Designing a minibinder against ribosomal protein bS16

The starting design is a helical minibinder of 94 residues that rests mainly through its first and fourth helices on the target, small ribosomal subunit protein bS16 from the Terrabacteria group. All structures and outcomes here are computed predictions, and real binding may differ.

Target sequence: MVKIRLRRVGAKHRPSYRVVVADSRSPRDGRFIEIIGHYNPLTDPSTVNINEEKALKWLKLGAQPTDTVYSLLRKSGIMDKSEHREGSKREAIADKETK

Starting design: ESEFVKRKREVLDVAGDDKELARELLTFLARANGFSEEEIKRMLKRVEDEAPDEIILFVFLEIRKKNGDSPAAEKKMLKAMEEALAIFRKKKAQ

Binder helix 1 lies along target loops carrying His13, Arg14, Leu42 and Asp44. Helix 4 crosses the target's strands at Leu6, Tyr17 and Tyr39 and meets its helical stretch from Asp67 to Lys75. Each variant edits the template, meaning the best binder so far.

1. Problem: Binder Asp69 sits in a loop without a lasting target contact. What does Asp69Glu do? Solution: Predicted binding is about the same, so the template stays. The longer side chain forms a salt bridge with target Lys75, and binder Asp53 gains one with target Arg28, but added ion pairs need not bring an advantage.

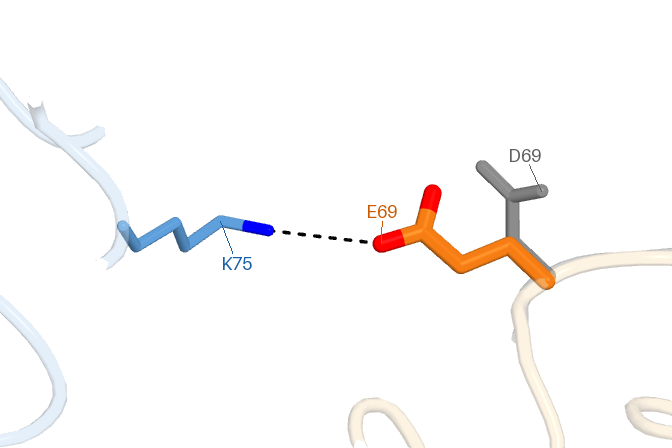
Asp69Glu is shown with the old side chain in gray, the new one in orange and target Lys75 in blue. Only one of the repeated predictions is pictured each time, with dashes for its possible hydrogen bonds; a bond that most other predictions lack is treated as absent in the text.

2. Problem: On helix 4, Arg64 holds its positive charge near target Lys75. How does Arg64Glu fare? Solution: The edit is predicted to boost binding and joins the template. Glu64 forms a salt bridge with that lysine. Turning repulsion into attraction probably outweighs the hydrogen bond lost between binder Lys8 and target Ser46.

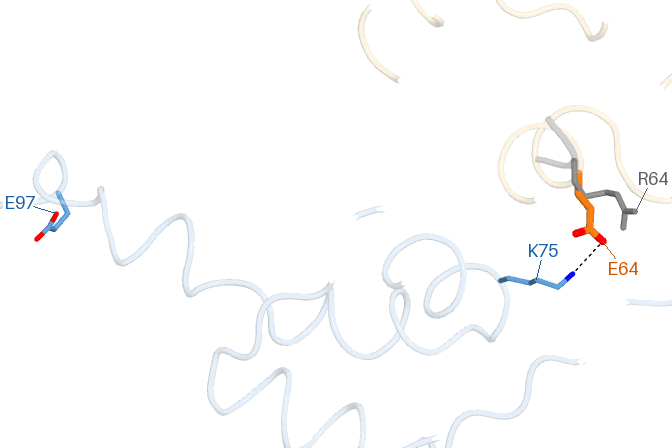
Arg64Glu appears with target Lys75 and Glu97.

3. Problem: Leu12 on helix 1 only grazes target Pro15 and Leu42. What follows from Leu12Lys? Solution: It is predicted to diminish binding greatly and is dropped. No reliable placement of the binder emerges, so new contacts cannot be read. A charge may be costly in these nonpolar surroundings.

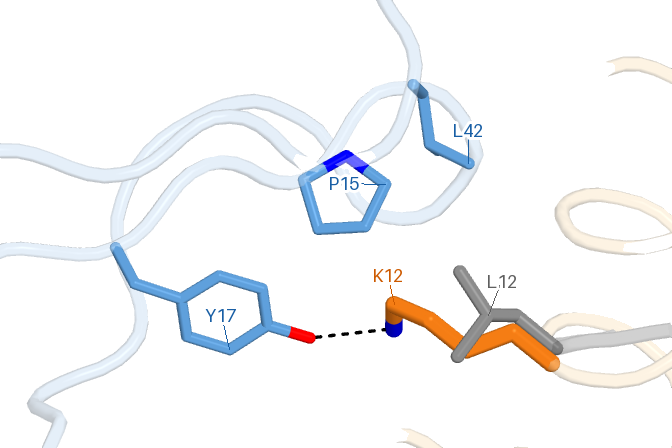
Leu12Lys is drawn with target Pro15, Tyr17 and Leu42.

4. Problem: Phe28 on helix 2 has no regular partner on the target. What happens when Phe28Tyr adds a hydroxyl? Solution: Expected binding hardly moves, and phenylalanine stays. Binder Arg9 settles against target Arg14, but the tyrosine itself remains out of contact, which probably explains the indifference.

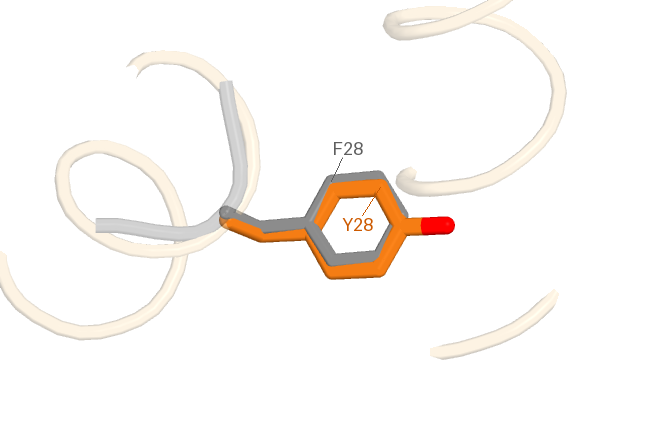
Phe28Tyr is shown with no target residue near enough to draw.

5. Problem: Binder Glu1, in the opening loop, pairs with target Arg14. On helix 1, Val5 rests on target Leu42 and Asp44, and Leu12 brushes target Pro15 and Leu42. On helix 4, Leu61 lies against target Ser71 and Leu72. What do Glu1Leu, Val5Ile, Leu12Met and Leu61Gln do together? Solution: They are predicted to diminish binding sharply, and none is kept. Leu1 loses the salt bridge, Ile5 retains only target Leu42, Met12 meets target Tyr17, and Gln61 moves to target Thr68. Hydrogen bonds also rearrange elsewhere. Lost ion pairing and nonpolar contact may both matter, but no single edit can be blamed.

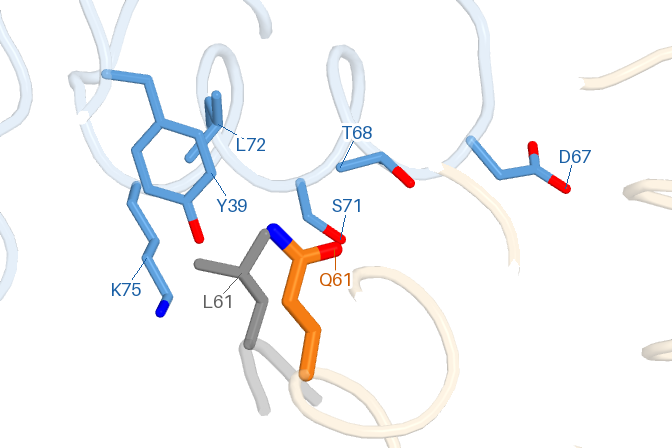
Leu61Gln appears among target residues including Thr68, Ser71 and Leu72.

6. Problem: In the template, Ala51 in the loop before helix 4 makes no consistent target contact. What comes of Ala51Thr? Solution: Threonine is predicted to boost binding and is carried forward. It leans on target Arg28, while binder Arg9 gains contact with target Arg14. The branched side chain plausibly covers surface that alanine does not reliably reach.

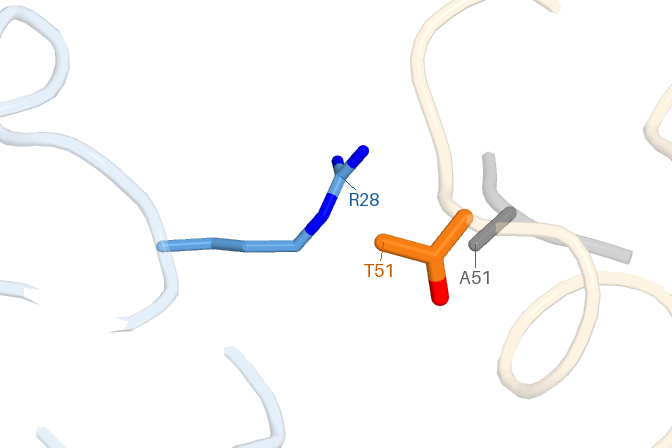
Ala51Thr is shown beside target Arg28.

7. Problem: Arg46 on helix 3 lies against target Asp67. What is the effect of Arg46Glu? Solution: This reversal is predicted to diminish binding, so arginine remains. Glu46 still touches the aspartate, but now sets negative charge beside negative charge, the likely source of the penalty.

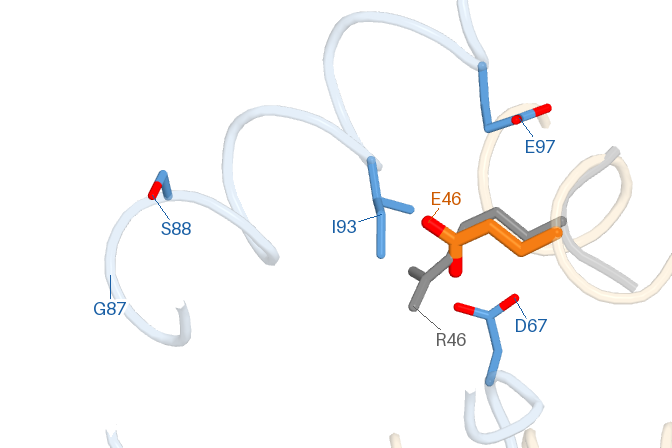
Arg46Glu is drawn with target residues including Asp67, Ile93 and Glu97.

8. Problem: On helix 1, Val5 contacts target Leu42 and Asp44, and Arg9 contacts target His13, Arg14 and Leu42. On helix 4, Phe58 covers target Asp67 and Thr68, and Glu62 hydrogen bonds to target Ser71. What about Val5Leu, Arg9Lys, Phe58His and Glu62Ala combined? Solution: Predicted binding diminishes greatly, and the template stands. Leu5 adds target Thr43, Lys9 leaves target Arg14, His58 trades its packing for a hydrogen bond to target Asp67, and Ala62 loses contact. Crowding at position 5 or a looser helix 4 could be responsible, but this variant cannot separate them.

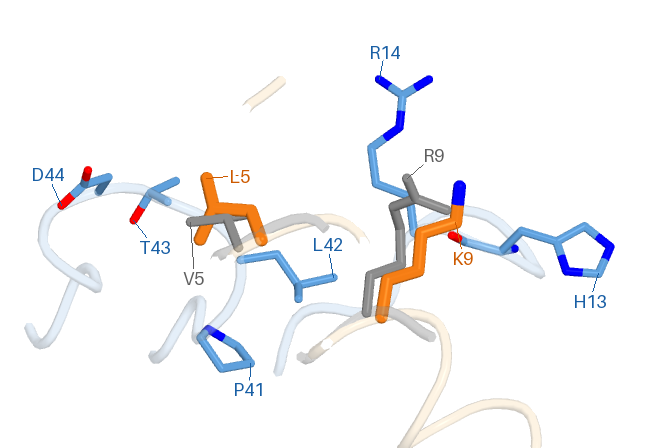
Val5Leu and Arg9Lys appear with target His13, Arg14 and Pro41 through Asp44.

9. Problem: With binder Phe58 lying over target Asp67 and Thr68, how does Phe58Tyr compare? Solution: The two are about level in predicted binding, and the edit is not adopted. Tyrosine covers the same residues, although binder Arg9 slips off target Arg14. The shared ring seems to supply the contact, with little help from the hydroxyl.

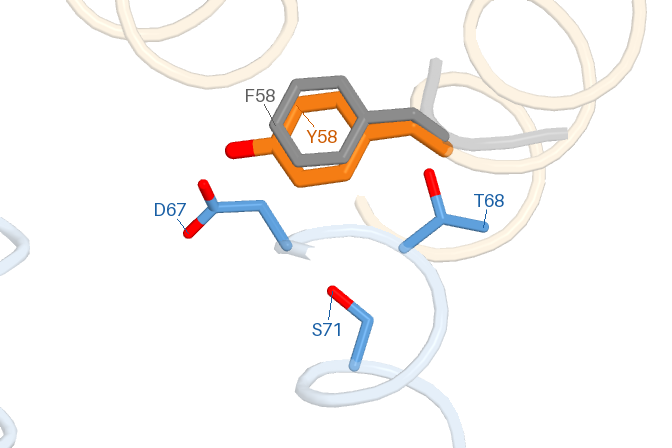
Phe58Tyr is shown with target Asp67, Thr68 and Ser71.

10. Problem: Binder Val5 sits against target Leu42 and Asp44. What does Val5Phe bring? Solution: The ring is predicted to diminish binding severely, so valine stays. Phe5 additionally reaches target Thr43, but binder Glu1 and Arg9 both lose touch with target Arg14. The extra bulk may disturb how helix 1 is seated.

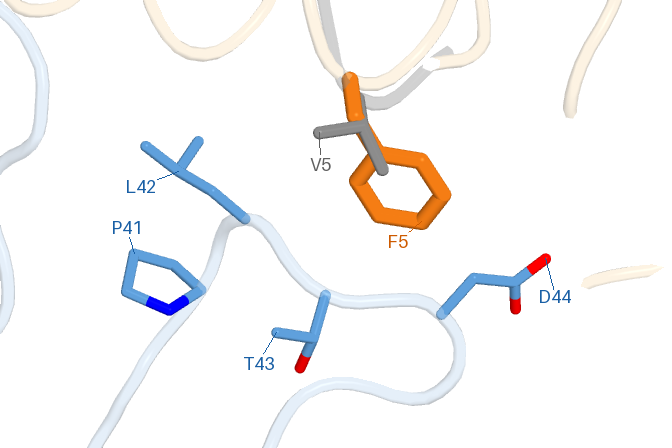
Val5Phe is drawn beside target Pro41, Leu42, Thr43 and Asp44.

11. Problem: Binder Arg9 stretches across target His13, Leu42 and the similarly charged Arg14. What happens with Arg9Ala? Solution: Predicted binding is essentially unchanged, and the template holds. Alanine touches only target Leu42. Relief from repulsion may offset the lost contact.

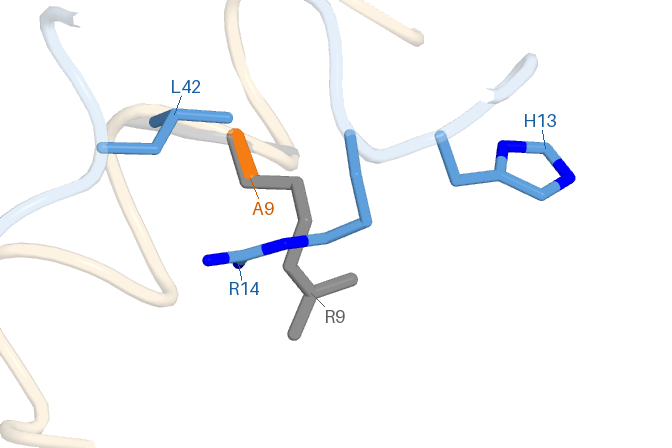
Arg9Ala appears with target His13, Arg14 and Leu42.

12. Problem: Binder loop residue Asp49 has no persistent target partner. Does Asp49Glu make a difference? Solution: Hardly any is predicted, so aspartate remains. The backbone of Glu49 hydrogen bonds to target Arg28, which also pairs with binder Glu54. These contacts do not explain why no benefit follows.

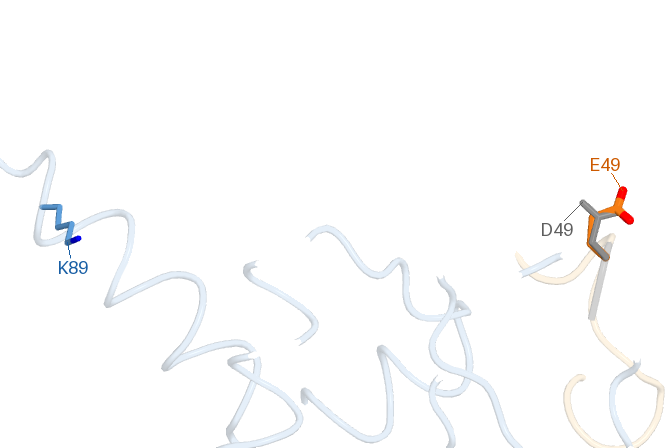
Asp49Glu is shown with target Lys89.

13. Problem: Binder Arg46 touches target Asp67, and loop residue Glu50 hydrogen bonds to target Asp67 and Thr68. On helix 4, Glu54 hydrogen bonds to target Leu6, Thr66 and Thr68, while Phe58 covers target Asp67 and Thr68. Where do Arg46Lys, Glu50Asp, Glu54Tyr and Phe58Gln lead? Solution: The set is predicted to diminish binding greatly and is discarded. The binder shifts, with Lys46 pairing with target Asp67 and Asp50 with target Arg28. Tyr54 keeps the bond to the target's Leu6 backbone and reaches its Tyr17 and Arg28, while Gln58 bonds to target Thr68. Binder Thr51 and Asp53 lose packing. Disruption of the polar network probably outweighs contacts gained elsewhere, though each edit's share is unknown.

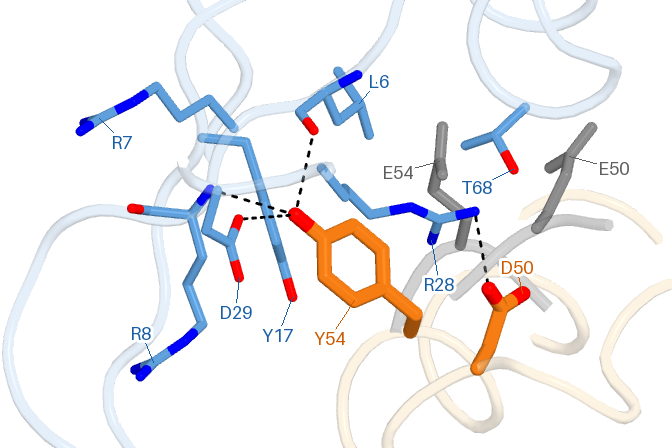
Glu54Tyr and Glu50Asp appear among target residues including Leu6, Tyr17, Arg28 and Thr68.

14. Problem: Binder Arg9 contacts target His13, Leu42 and the positive Arg14. What does Arg9Glu do? Solution: It is predicted to diminish binding and is left behind. Glu9 touches only target Leu42, and no salt bridge forms. Since alanine is tolerated with that same contact, the cost may come from an unpaired acid near a nonpolar surface.

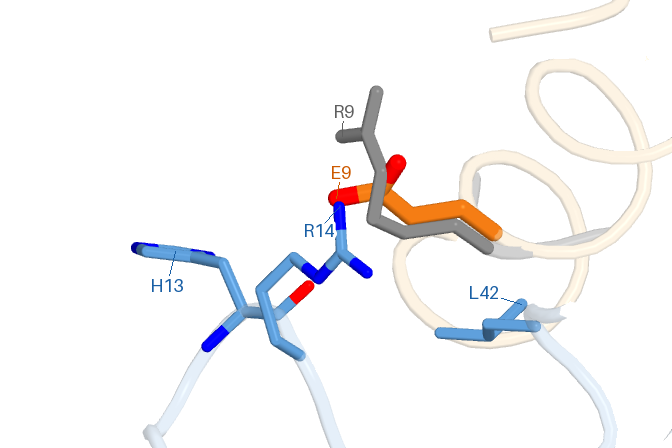
Arg9Glu is drawn with target His13, Arg14 and Leu42.

15. Problem: Binder Leu61 nestles against target Ser71 and Leu72. How does Leu61Thr fare? Solution: Modelled binding diminishes steeply, and leucine keeps its place. Threonine merely skims target Tyr39, Ser71 and Leu72. Although binder Lys65 is no longer close to the like charge of target Arg74, the shorter, more polar side chain probably leaves this patch underfilled.

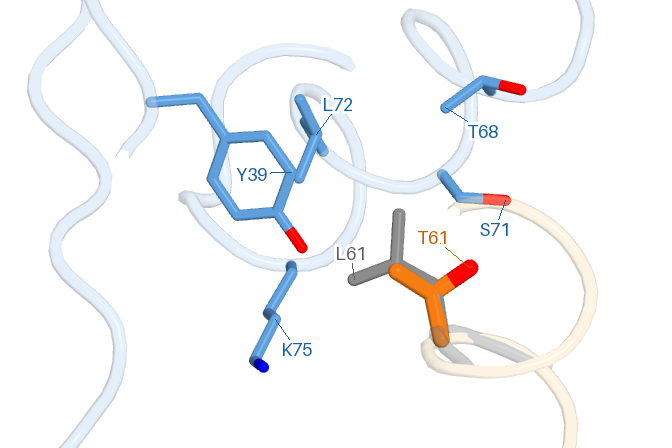
Leu61Thr is shown with target Tyr39, Thr68, Ser71, Leu72 and Lys75.

16. Problem: Binder Leu12 now lightly brushes target Pro15, Tyr17, Pro41 and Leu42. What results from Leu12Asn? Solution: Asparagine is predicted to diminish binding greatly and is not kept. It grazes only target Pro15 and Tyr17, and binder Glu54 loses its packing against target Leu6. Together with the lysine variant, this suggests that a hydrophobic residue here supports the interface or the binder's own fold.

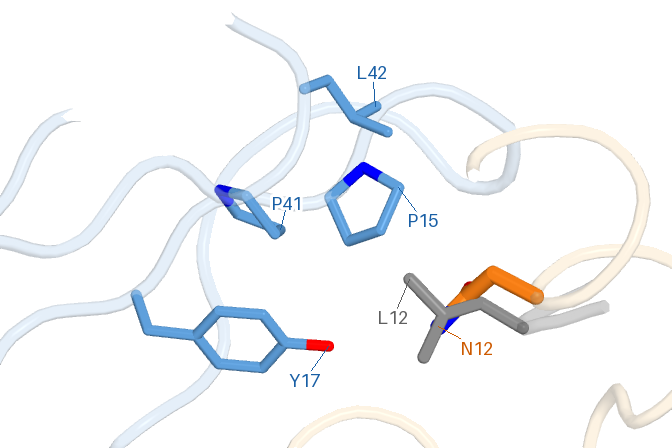
Leu12Asn appears with target Pro15, Tyr17, Pro41 and Leu42.

17. Problem: Binder Arg9 meets target His13, Arg14 and Leu42, and binder Arg46 meets target Asp67. On helix 4, Asp53 pairs with target Arg8 and hydrogen bonds to target Tyr17, while Glu54 bonds to target Leu6, Thr66 and Thr68. What do Arg9Leu, Arg46Asn, Asp53Glu and Glu54Phe yield? Solution: Together they are predicted to diminish binding severely, and the template stays. The modelled arrangement is too uncertain to assign contacts. A phenylalanine side chain cannot replace glutamate's hydrogen bonds, but any of the edits could contribute.

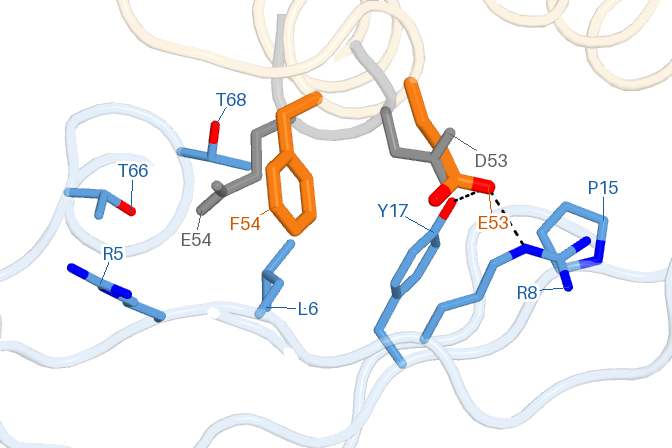
Glu54Phe and Asp53Glu are drawn with target residues including Leu6, Arg8, Tyr17 and Thr66.

18. Problem: On helix 4, Leu57 rests on target Tyr17, Tyr39 and Pro41, and Lys65 lies near target Arg74. On helix 5, Glu74 and Phe88 lack stable target contacts. What follows from Leu57Ile, Lys65Arg, Glu74Arg and Phe88Ala? Solution: The combination is predicted to boost binding and becomes the template. Ile57 keeps both tyrosines and exchanges target Pro41 for target Leu6 and Thr68. Binder Arg74 forms a salt bridge with target Asp44, binder Arg65 remains near the target's own Arg74, and Ala88 stays out of contact. The repacking and the new ion pair are plausible causes, though neither is tested alone.

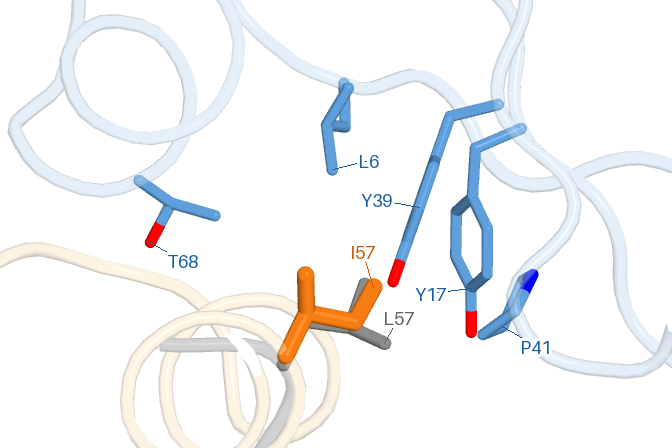
Leu57Ile is shown with target Leu6, Tyr17, Tyr39, Pro41 and Thr68.

The best design overall carries Ala51Thr, Leu57Ile, Arg64Glu, Lys65Arg, Glu74Arg and Phe88Ala, which together are predicted to boost binding greatly over the start.

Final design: ESEFVKRKREVLDVAGDDKELARELLTFLARANGFSEEEIKRMLKRVEDETPDEIIIFVFLEIERKNGDSPAARKKMLKAMEEALAIARKKKAQ

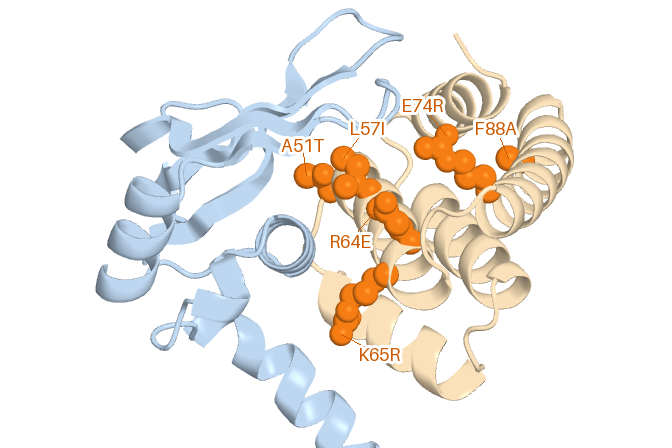
The whole final complex shows the target in pale blue and the binder in pale orange, with side chains that differ from the start as orange spheres.

What does this target want from a binder? The predictions favor a nonpolar face on helix 4, with Ile57 against target Leu6, Tyr17 and Tyr39, phenylalanine or tyrosine at 58, and leucine at 61. Beside it, binder Glu50, Asp53 and Glu54 supply a polar network, though they are edited only in groups, and Thr51 adds contact with target Arg28. On helix 1, the predictions favor compact Val5 and hydrophobic Leu12, while position 9 accepts arginine or alanine.

They also favor complementary charges: glutamate at 64 facing target Lys75, arginine at 46 facing target Asp67 and, less certainly, arginine at 74 facing target Asp44. They argue against a bulky ring at binder position 5, polar side chains at 12 or 61, and glutamate at 9 or 46.